Student: The target is Rpo6, a subunit of DNA-directed RNA polymerase from Thermoproteaceae: MTTSELIERINKLIDVVDKAINKREFYPPRLTKYETARIIGARALQLAMGAQPLVDIQEVGSVDPVLIAMEELRRGLLDFIIVREMPDGKTMRIRLKELLELERTL

The starting design is an antibody Fv: VH: EVQLVQSGAEVKKPGASVKVSCKASGYTFTSYGIHWVRQAPGQGLEWIGGINPKFGRIIYRRKFQGRVTMTADTSTSTVYMELSSLRSEDTAVYYCARFLNYAFDYWGQGTLVTVSS VL: DVQVTQSPSSLSASVGDRVTITCRSSQSLLNNPGIIVLSWYLHKPGKAPQLLIYEGSTRASGVPDRFSGSGSGTDFTLTISSLQPEDFATYYCMQRVTRQKTFGQGTKVEIK

Here is the predicted structure of the unmutated complex.
Amino acid sequence: MTTSELIERINKLIDVVDKAINKREFYPPRLTKYETARIIGARALQLAMGAQPLVDIQEVGSVDPVLIAMEELRRGLLDFIIVREMPDGKTMRIRLKELLELERTL
Amino acid sequence: EVQLVQSGAEVKKPGASVKVSCKASGYTFTSYGIHWVRQAPGQGLEWIGGINPKFGRIIYRRKFQGRVTMTADTSTSTVYMELSSLRSEDTAVYYCARFLNYAFDYWGQGTLVTVSS
Amino acid sequence: DVQVTQSPSSLSASVGDRVTITCRSSQSLLNNPGIIVLSWYLHKPGKAPQLLIYEGSTRASGVPDRFSGSGSGTDFTLTISSLQPEDFATYYCMQRVTRQKTFGQGTKVEIK
Repeated sequence: MTTSELIERINKLIDVVDKAINKREFYPPRLTKYETARIIGARALQLAMGAQPLVDIQEVGSVDPVLIAMEELRRGLLDFIIVREMPDGKTMRIRLKELLELERTL
Repeated sequence: EVQLVQSGAEVKKPGASVKVSCKASGYTFTSYGIHWVRQAPGQGLEWIGGINPKFGRIIYRRKFQGRVTMTADTSTSTVYMELSSLRSEDTAVYYCARFLNYAFDYWGQGTLVTVSS
Repeated sequence: DVQVTQSPSSLSASVGDRVTITCRSSQSLLNNPGIIVLSWYLHKPGKAPQLLIYEGSTRASGVPDRFSGSGSGTDFTLTISSLQPEDFATYYCMQRVTRQKTFGQGTKVEIK
């Protein structure tokens, strides 16, 4: 895959996520649309490379790894590291699963 | 049956500290937040802060930052709140409450803390 | 900080009356998952508060059907369709748009 092809796939994914948010079909908790697209893209790549889905594909209604990853994120099943650059130039690292659990309990 | 059982009433002098306990039972202790809410005489409910016992993460109301400490002991399923530098306006009933999904669904019986000179 | 304001501050009513309490927020109470993060509590002197309504309109377990929650955005309503003797209490709304939670000032429902 060329760099140009990768950029086009990322931009398409950002558009898919943005449209889903605007239609209120998908509303990721405390993530930016860019963080959301990066998580979905990384998970979709894992699925395309043979990783086992964490959801029932029949319930998703598609074998598209992007749609599967979106549903996995919606259900809070993914465990990635979120890296955020703070205004002071430092980076903050937090586990996605911890972020979601803290959102529900704090 | 979910229960939150708090320690007994306390009488303190201004400048002292108080530590109130909240023992949880009947559910998976680490799956829920435990928060503290108080009510002074003639006043409404006031949130103080909370703790996630699984990760040990804490949030305090800004007003109490520097005076309140919350801890959890998972081996006894108990949360503690310690309030220092007590003033007469800290006289209140202190409740612990279980928090999940944006609401407080179970509450302790309350602990009266009286601060008097 | 997000503020919530209840009205009225108090009201007098008789058993059987329909009672409406409002809660107005300084900003939208719709969070990123699209959940309304407003809850309603009942509080009687000498007793712990009791959850009535969460997520704007969902009754908590064991709460009678006469209690209902409605509203969207910044304006929310708790309705008691037929007031019962046990409903004379103070009612609070609470928001959790951020982790800094705030309660309304309370609405005291008194017997007339």

How does it sit on the target?

Tutor: The structures and effects on binding are all a prediction model's plausible guesses, not measurements. Residues are numbered sequentially along each chain.

The heavy chain holds the target's last helix and terminal L106. In CDR-H2, heavy F55 lies against target E98, E101 and L102, heavy K54 forms a salt bridge with E101, and heavy N52 hydrogen-bonds to T105. In CDR-H3, heavy F99 covers target R104, T105 and L106. From CDR-L3, light R96 pairs with target E103, light R99 and K101 reach target L106, and both light arginines lie near target R30.

Student: What does heavy G33L, in CDR-H1, do?

Tutor: Predicted affinity decreases sharply. The glycine just grazes target T105, and the mutant cannot be placed reliably, so its contacts are unknown. There may be too little room for a branched side chain here. The start remains our working design.

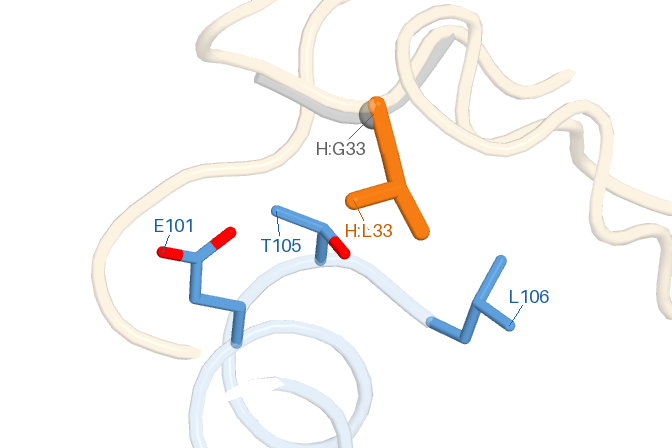
Heavy G33L is laid onto the earlier pose near target E101, T105 and L106, with the old residue gray, the new one orange and the target's residues blue. In every panel, a dashed line is a polar contact in that particular model; the text goes by what most predictions agree on, which may be fewer bonds.

Student: And reversing a charge in CDR-L3, with light R96D?

Tutor: Predicted affinity increases, and this becomes the working design. The arginine has a salt bridge to target E103 and a hydrogen bond to its backbone, but also sits near the positive target R30. The aspartate makes no consistent contact, so relief from repulsion may outweigh the lost bonds. Elsewhere, heavy Y102 settles against target E103 and R104, and light N32 bonds to the backbone of target L31, while heavy N52 and L100 lose some packing.

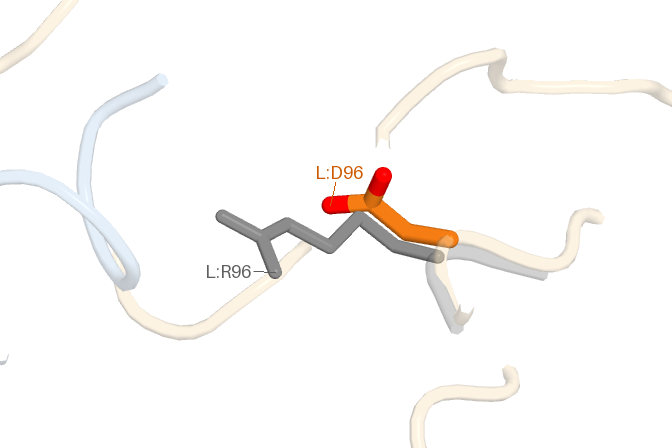
Light R96D is shown with the old binder laid onto the new pose and no target residue near enough to draw.

Student: What about heavy Y32A, in CDR-H1?

Tutor: It increases predicted affinity and is carried forward. Tyrosine and alanine both only skim target T105, so their own contacts do not explain it. Removing the ring may let the neighboring loops settle differently: heavy G33 gains a backbone hydrogen bond with target T105 as heavy H35 loses its bond there, and heavy Y102 gains hydrogen bonds to target E103 and the R104 backbone.

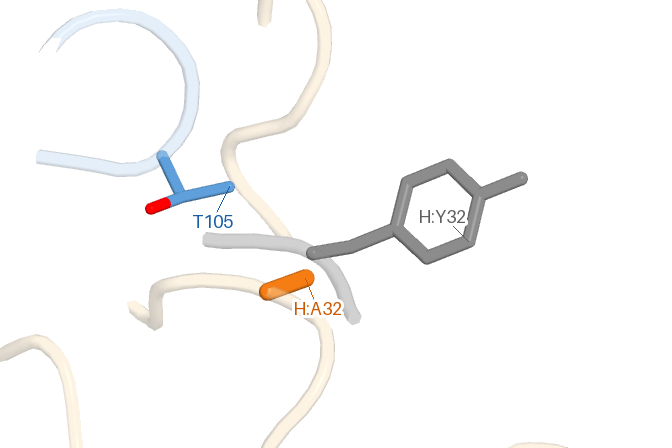
Heavy Y32A is shown beside target T105.

Student: How does light G34E, in CDR-L1, fare?

Tutor: There is a large decrease in predicted affinity, so glycine stays. It scarcely meets target R74, whereas glutamate rests against target M70, and light D96 gains bonds to target R30. But heavy G33 and Y102 lose their backbone bonds to the last helix, and light P33 leaves target L31. The loop may need glycine's small size or flexibility to sit well.

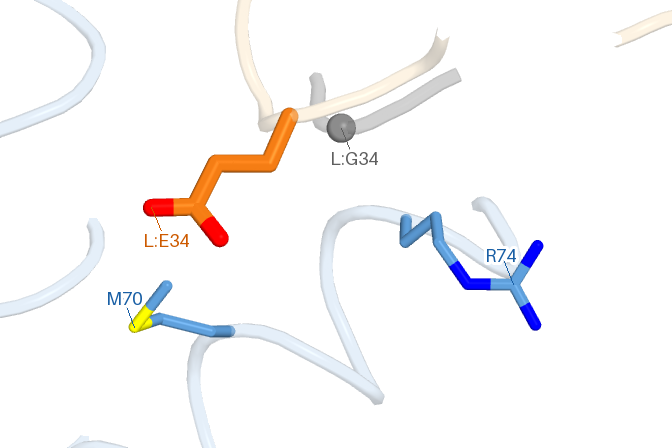
Light G34E is shown with target M70 and R74.

Student: What happens with light R99T, in CDR-L3?

Tutor: Predicted affinity increases, making this mutant the working design. Before the mutation, the arginine bonds to the backbones of target P29, E103 and L106 and presses against R30 and E103. Threonine keeps only the R30 contact, and heavy G33 loses its bond to target T105. However, light D96 now forms a salt bridge and a backbone hydrogen bond with target R30. Removing a bulky positive neighbor plausibly helps the loop accommodate R30, even though the positive light K101 is now close to it.

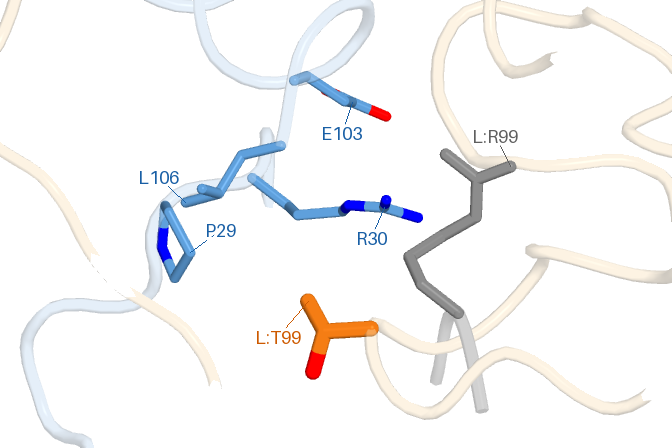
Light R99T is shown with target P29, R30, E103 and L106.

Student: In CDR-H3, what is the effect of heavy Y102M?

Tutor: It decreases predicted affinity, so tyrosine is kept. Tyrosine lies against target E103 and R104 and hydrogen-bonds to E103. Methionine preserves the packing and backbone bond with R104, but it has no hydroxyl and loses E103 altogether. Light N31 and P33 also let go of that glutamate, suggesting that the tyrosine helps organize both chains around it.

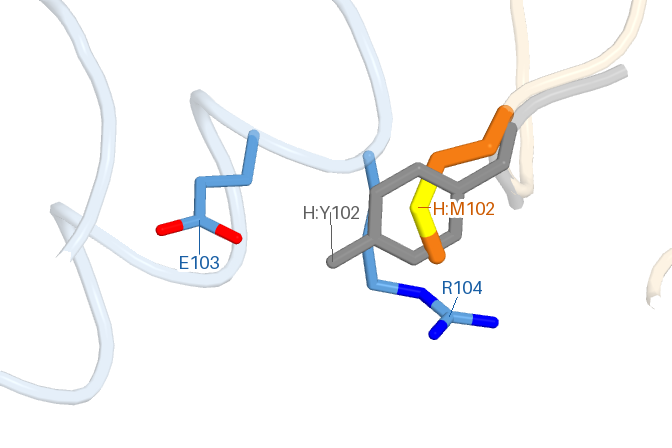
Heavy Y102M is shown with target E103 and R104.

Student: And light P33L, in CDR-L1?

Tutor: Predicted affinity decreases, and proline stays. It nestles among target L31, L100 and E103, while leucine touches L73 and L100. Light N31 loses its bond to target E103, light N32 leaves target T32, and heavy Y102 loses its backbone bond to target R104. Proline's rigid ring probably shapes the loop in a way that hydrophobicity alone cannot.

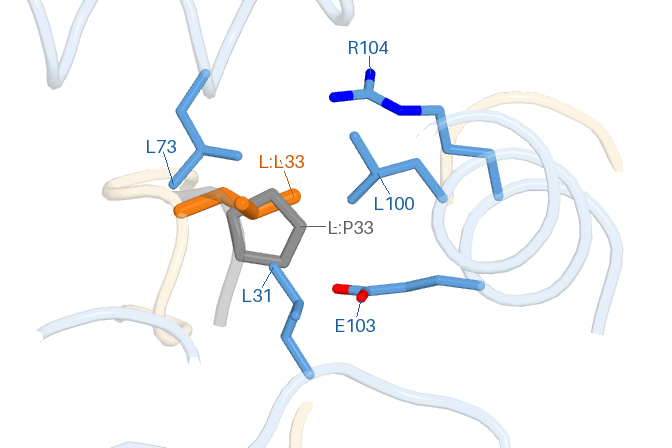
Light P33L is shown among target L31, L73, L100, E103 and R104.

Student: What does heavy Y102K give?

Tutor: A steep decrease in predicted affinity, so it is dropped. Lysine still contacts target E103 and R104 and keeps the backbone bond with R104, but its hydrogen bond to E103 goes to the backbone. It also brings positive charge near target R30, which loses its backbone hydrogen bond with light D96. Repulsion could explain why lysine costs more than neutral methionine.

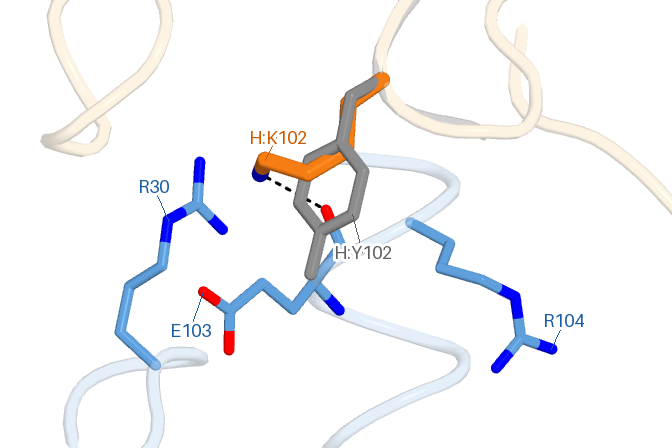
Heavy Y102K is shown with target R30, E103 and R104.

Student: How about heavy R57Y, in CDR-H2?

Tutor: Predicted affinity is about the same, and the working design keeps arginine. That side chain touches only target L102, whereas the tyrosine ring spreads across F26, P29, L102 and L106. Heavy G33 also regains its backbone bond with target T105. The contacts do not explain why this broader hydrophobic coverage brings no gain.

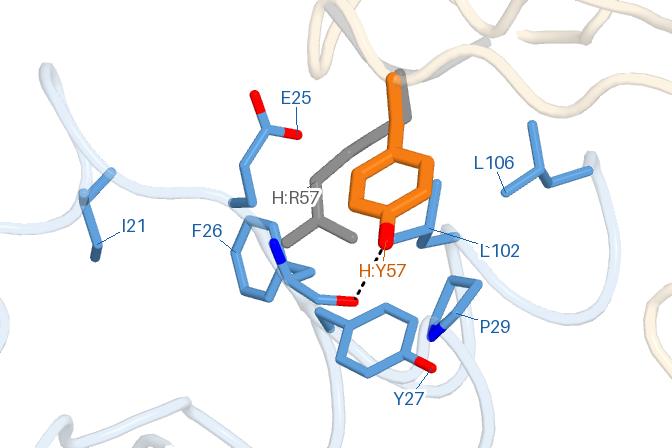
Heavy R57Y is shown with nearby target residues, including F26, P29, L102 and L106.

Student: And lengthening an amide in CDR-H3, with heavy N101Q?

Tutor: That leaves predicted affinity essentially unchanged, so it is not adopted. Both residues bond backbone to backbone with target R104, and glutamine adds another hydrogen bond to it. The new bond may only repay the cost of taking flexible polar groups away from water.

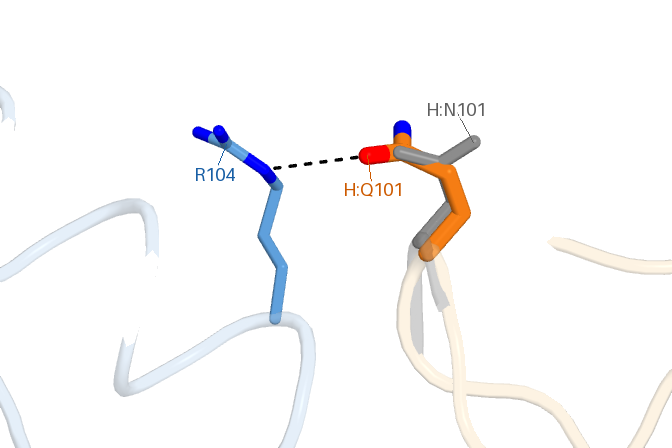
Heavy N101Q is shown beside target R104.

Student: What does heavy I51M do in CDR-H2?

Tutor: Predicted affinity holds steady, and isoleucine remains. It lies at the fringe of target L106, and methionine only brushes T105 and L106. Neither hydrophobic side chain appears to contribute much directly.

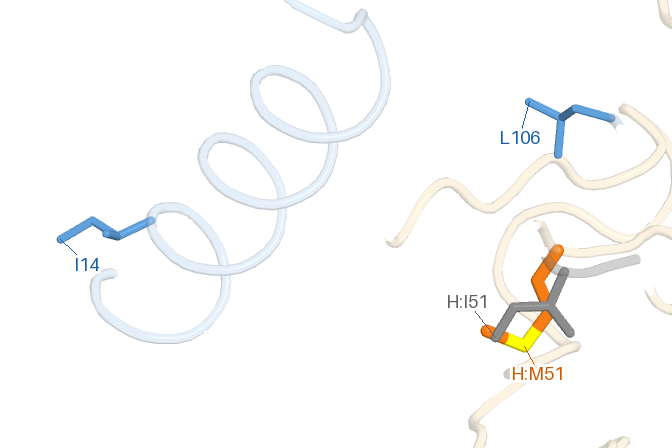
Heavy I51M is shown with target I14 and L106.

Student: What about light V97Q, in CDR-L3?

Tutor: There is no clear change in predicted affinity, so valine stays. Either residue makes only glancing contact with target R30, while light T99 shifts from target R30 to P29. A position so lightly engaged seems to accept a polar side chain as readily as a nonpolar one.

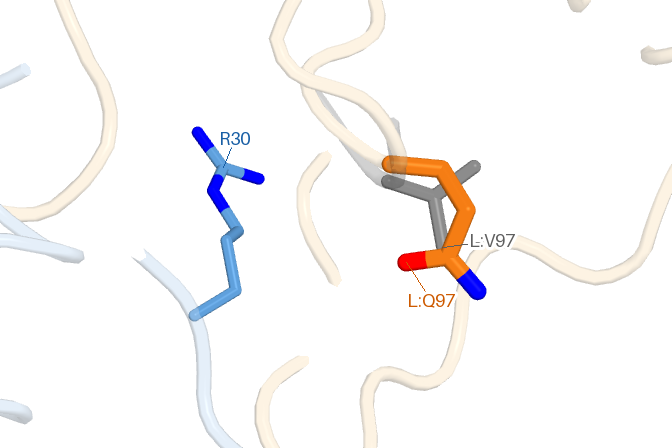
Light V97Q is shown beside target R30.

Student: Back in CDR-L1, how does light P33Q compare?

Tutor: Predicted affinity decreases, and the mutation is set aside. Glutamine trades proline's contacts for packing against target L73 and hydrogen bonds to E103 and R104. As with leucine, light N31 loses target E103 and light N32 loses target T32. The same losses from a polar and a nonpolar replacement point to loop shape as the likely cause.

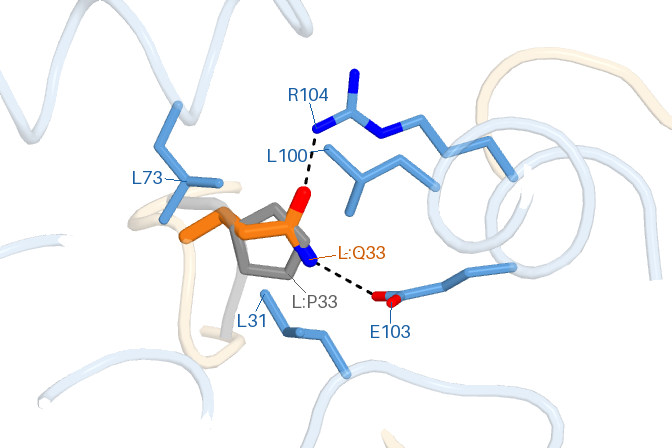
Light P33Q is shown among target L31, L73, L100, E103 and R104.

Student: What follows from light D96P?

Tutor: Predicted affinity stays about level, and aspartate is retained. Proline gives up the salt bridge with target R30 but keeps the backbone hydrogen bond, and light T98 adds another to the same residue. Heavy H35 also regains its bond to target T105. These may compensate, but the three residues seen here suggest that removing arginine matters more than supplying a negative charge.

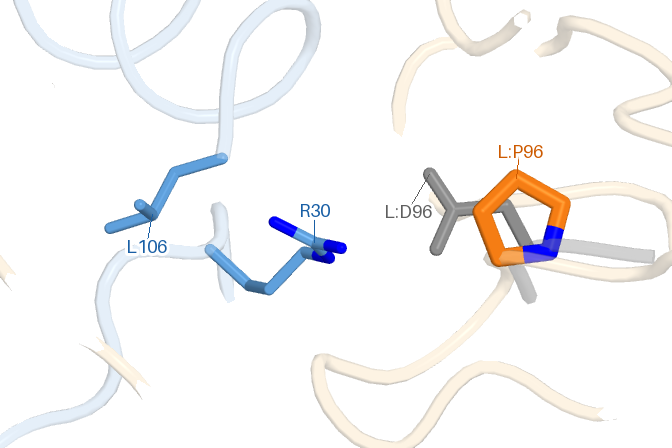
Light D96P is shown with target R30 and L106.

Student: And light T99L, in the same loop?

Tutor: It makes little difference to predicted affinity, so threonine remains. Leucine extends the contact from target R30 to P29 as well, and light T98 gains a backbone hydrogen bond with R30. Both side chains are uncharged, which fits the idea that arginine's charge is the liability here.

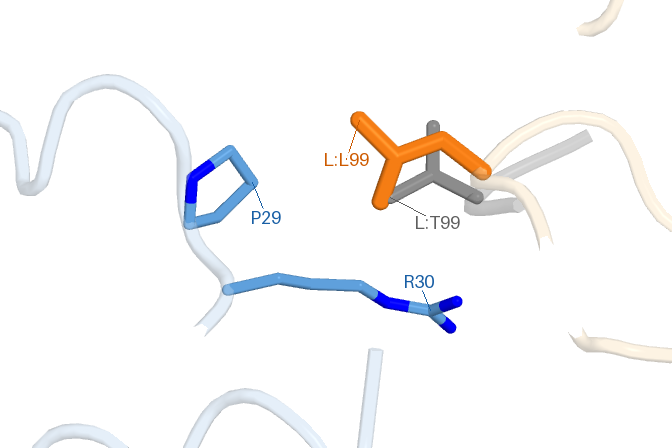
Light T99L is shown with target P29 and R30.

Student: What does heavy I58L, in CDR-H2, do?

Tutor: Predicted affinity is much the same, and the working design stands. Both isomers are only just within reach of target L106, and no other contacts change, so moving the branch probably alters little that the target meets.

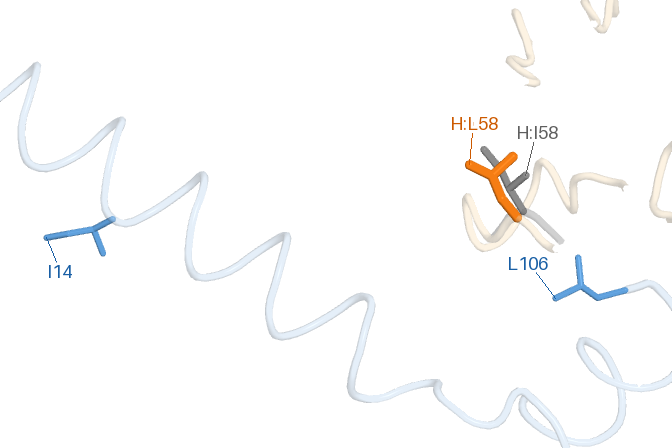
Heavy I58L is shown with target I14 and L106.

Student: Which design comes out best overall?

Tutor: The one combining heavy Y32A, light R96D and light R99T, with a large increase in predicted affinity over the start and a confidently modelled interface. Its sequence is: VH: EVQLVQSGAEVKKPGASVKVSCKASGYTFTSAGIHWVRQAPGQGLEWIGGINPKFGRIIYRRKFQGRVTMTADTSTSTVYMELSSLRSEDTAVYYCARFLNYAFDYWGQGTLVTVSS VL: DVQVTQSPSSLSASVGDRVTITCRSSQSLLNNPGIIVLSWYLHKPGKAPQLLIYEGSTRASGVPDRFSGSGSGTDFTLTISSLQPEDFATYYCMQDVTTQKTFGQGTKVEIK

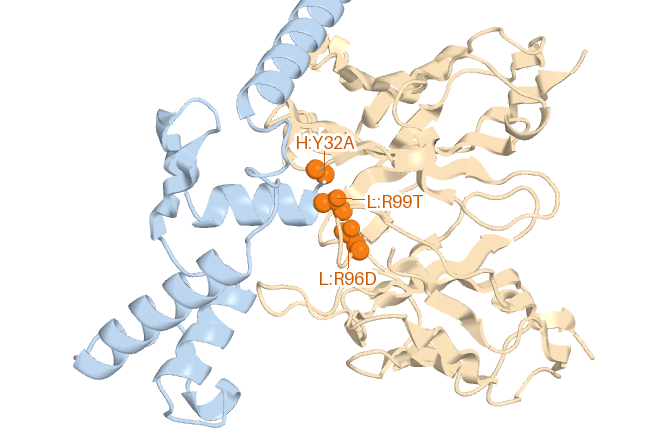
The final complex is shown with the target pale blue, the binder pale orange and the side chains that differ from the start as orange spheres.

Student: So what does this target want from a binder?

Tutor: The predictions favor a hydrophobic grip on its last helix and terminal leucine, supplied by aromatic heavy F55 and F99 and aliphatic heavy I59. Polar contacts border it: heavy K54 to target E101, heavy N52 to target T105, and the heavy N101 backbone to target R104. Most of these positions are not varied, so their roles are read from the structure alone.

Among the variants, the predictions favor tyrosine at heavy 102, offering a ring and a hydrogen bond to target E103, and small residues at heavy 32 and 33. They prefer proline and glycine at light 33 and 34, probably to shape CDR-L1. Near target R30, they favor aspartate or proline at light 96 and an uncharged threonine or leucine at light 99. They argue against positive side chains at light 96, light 99 or heavy 102, against bulk in place of either glycine, and against assuming that an extra contact increases predicted affinity.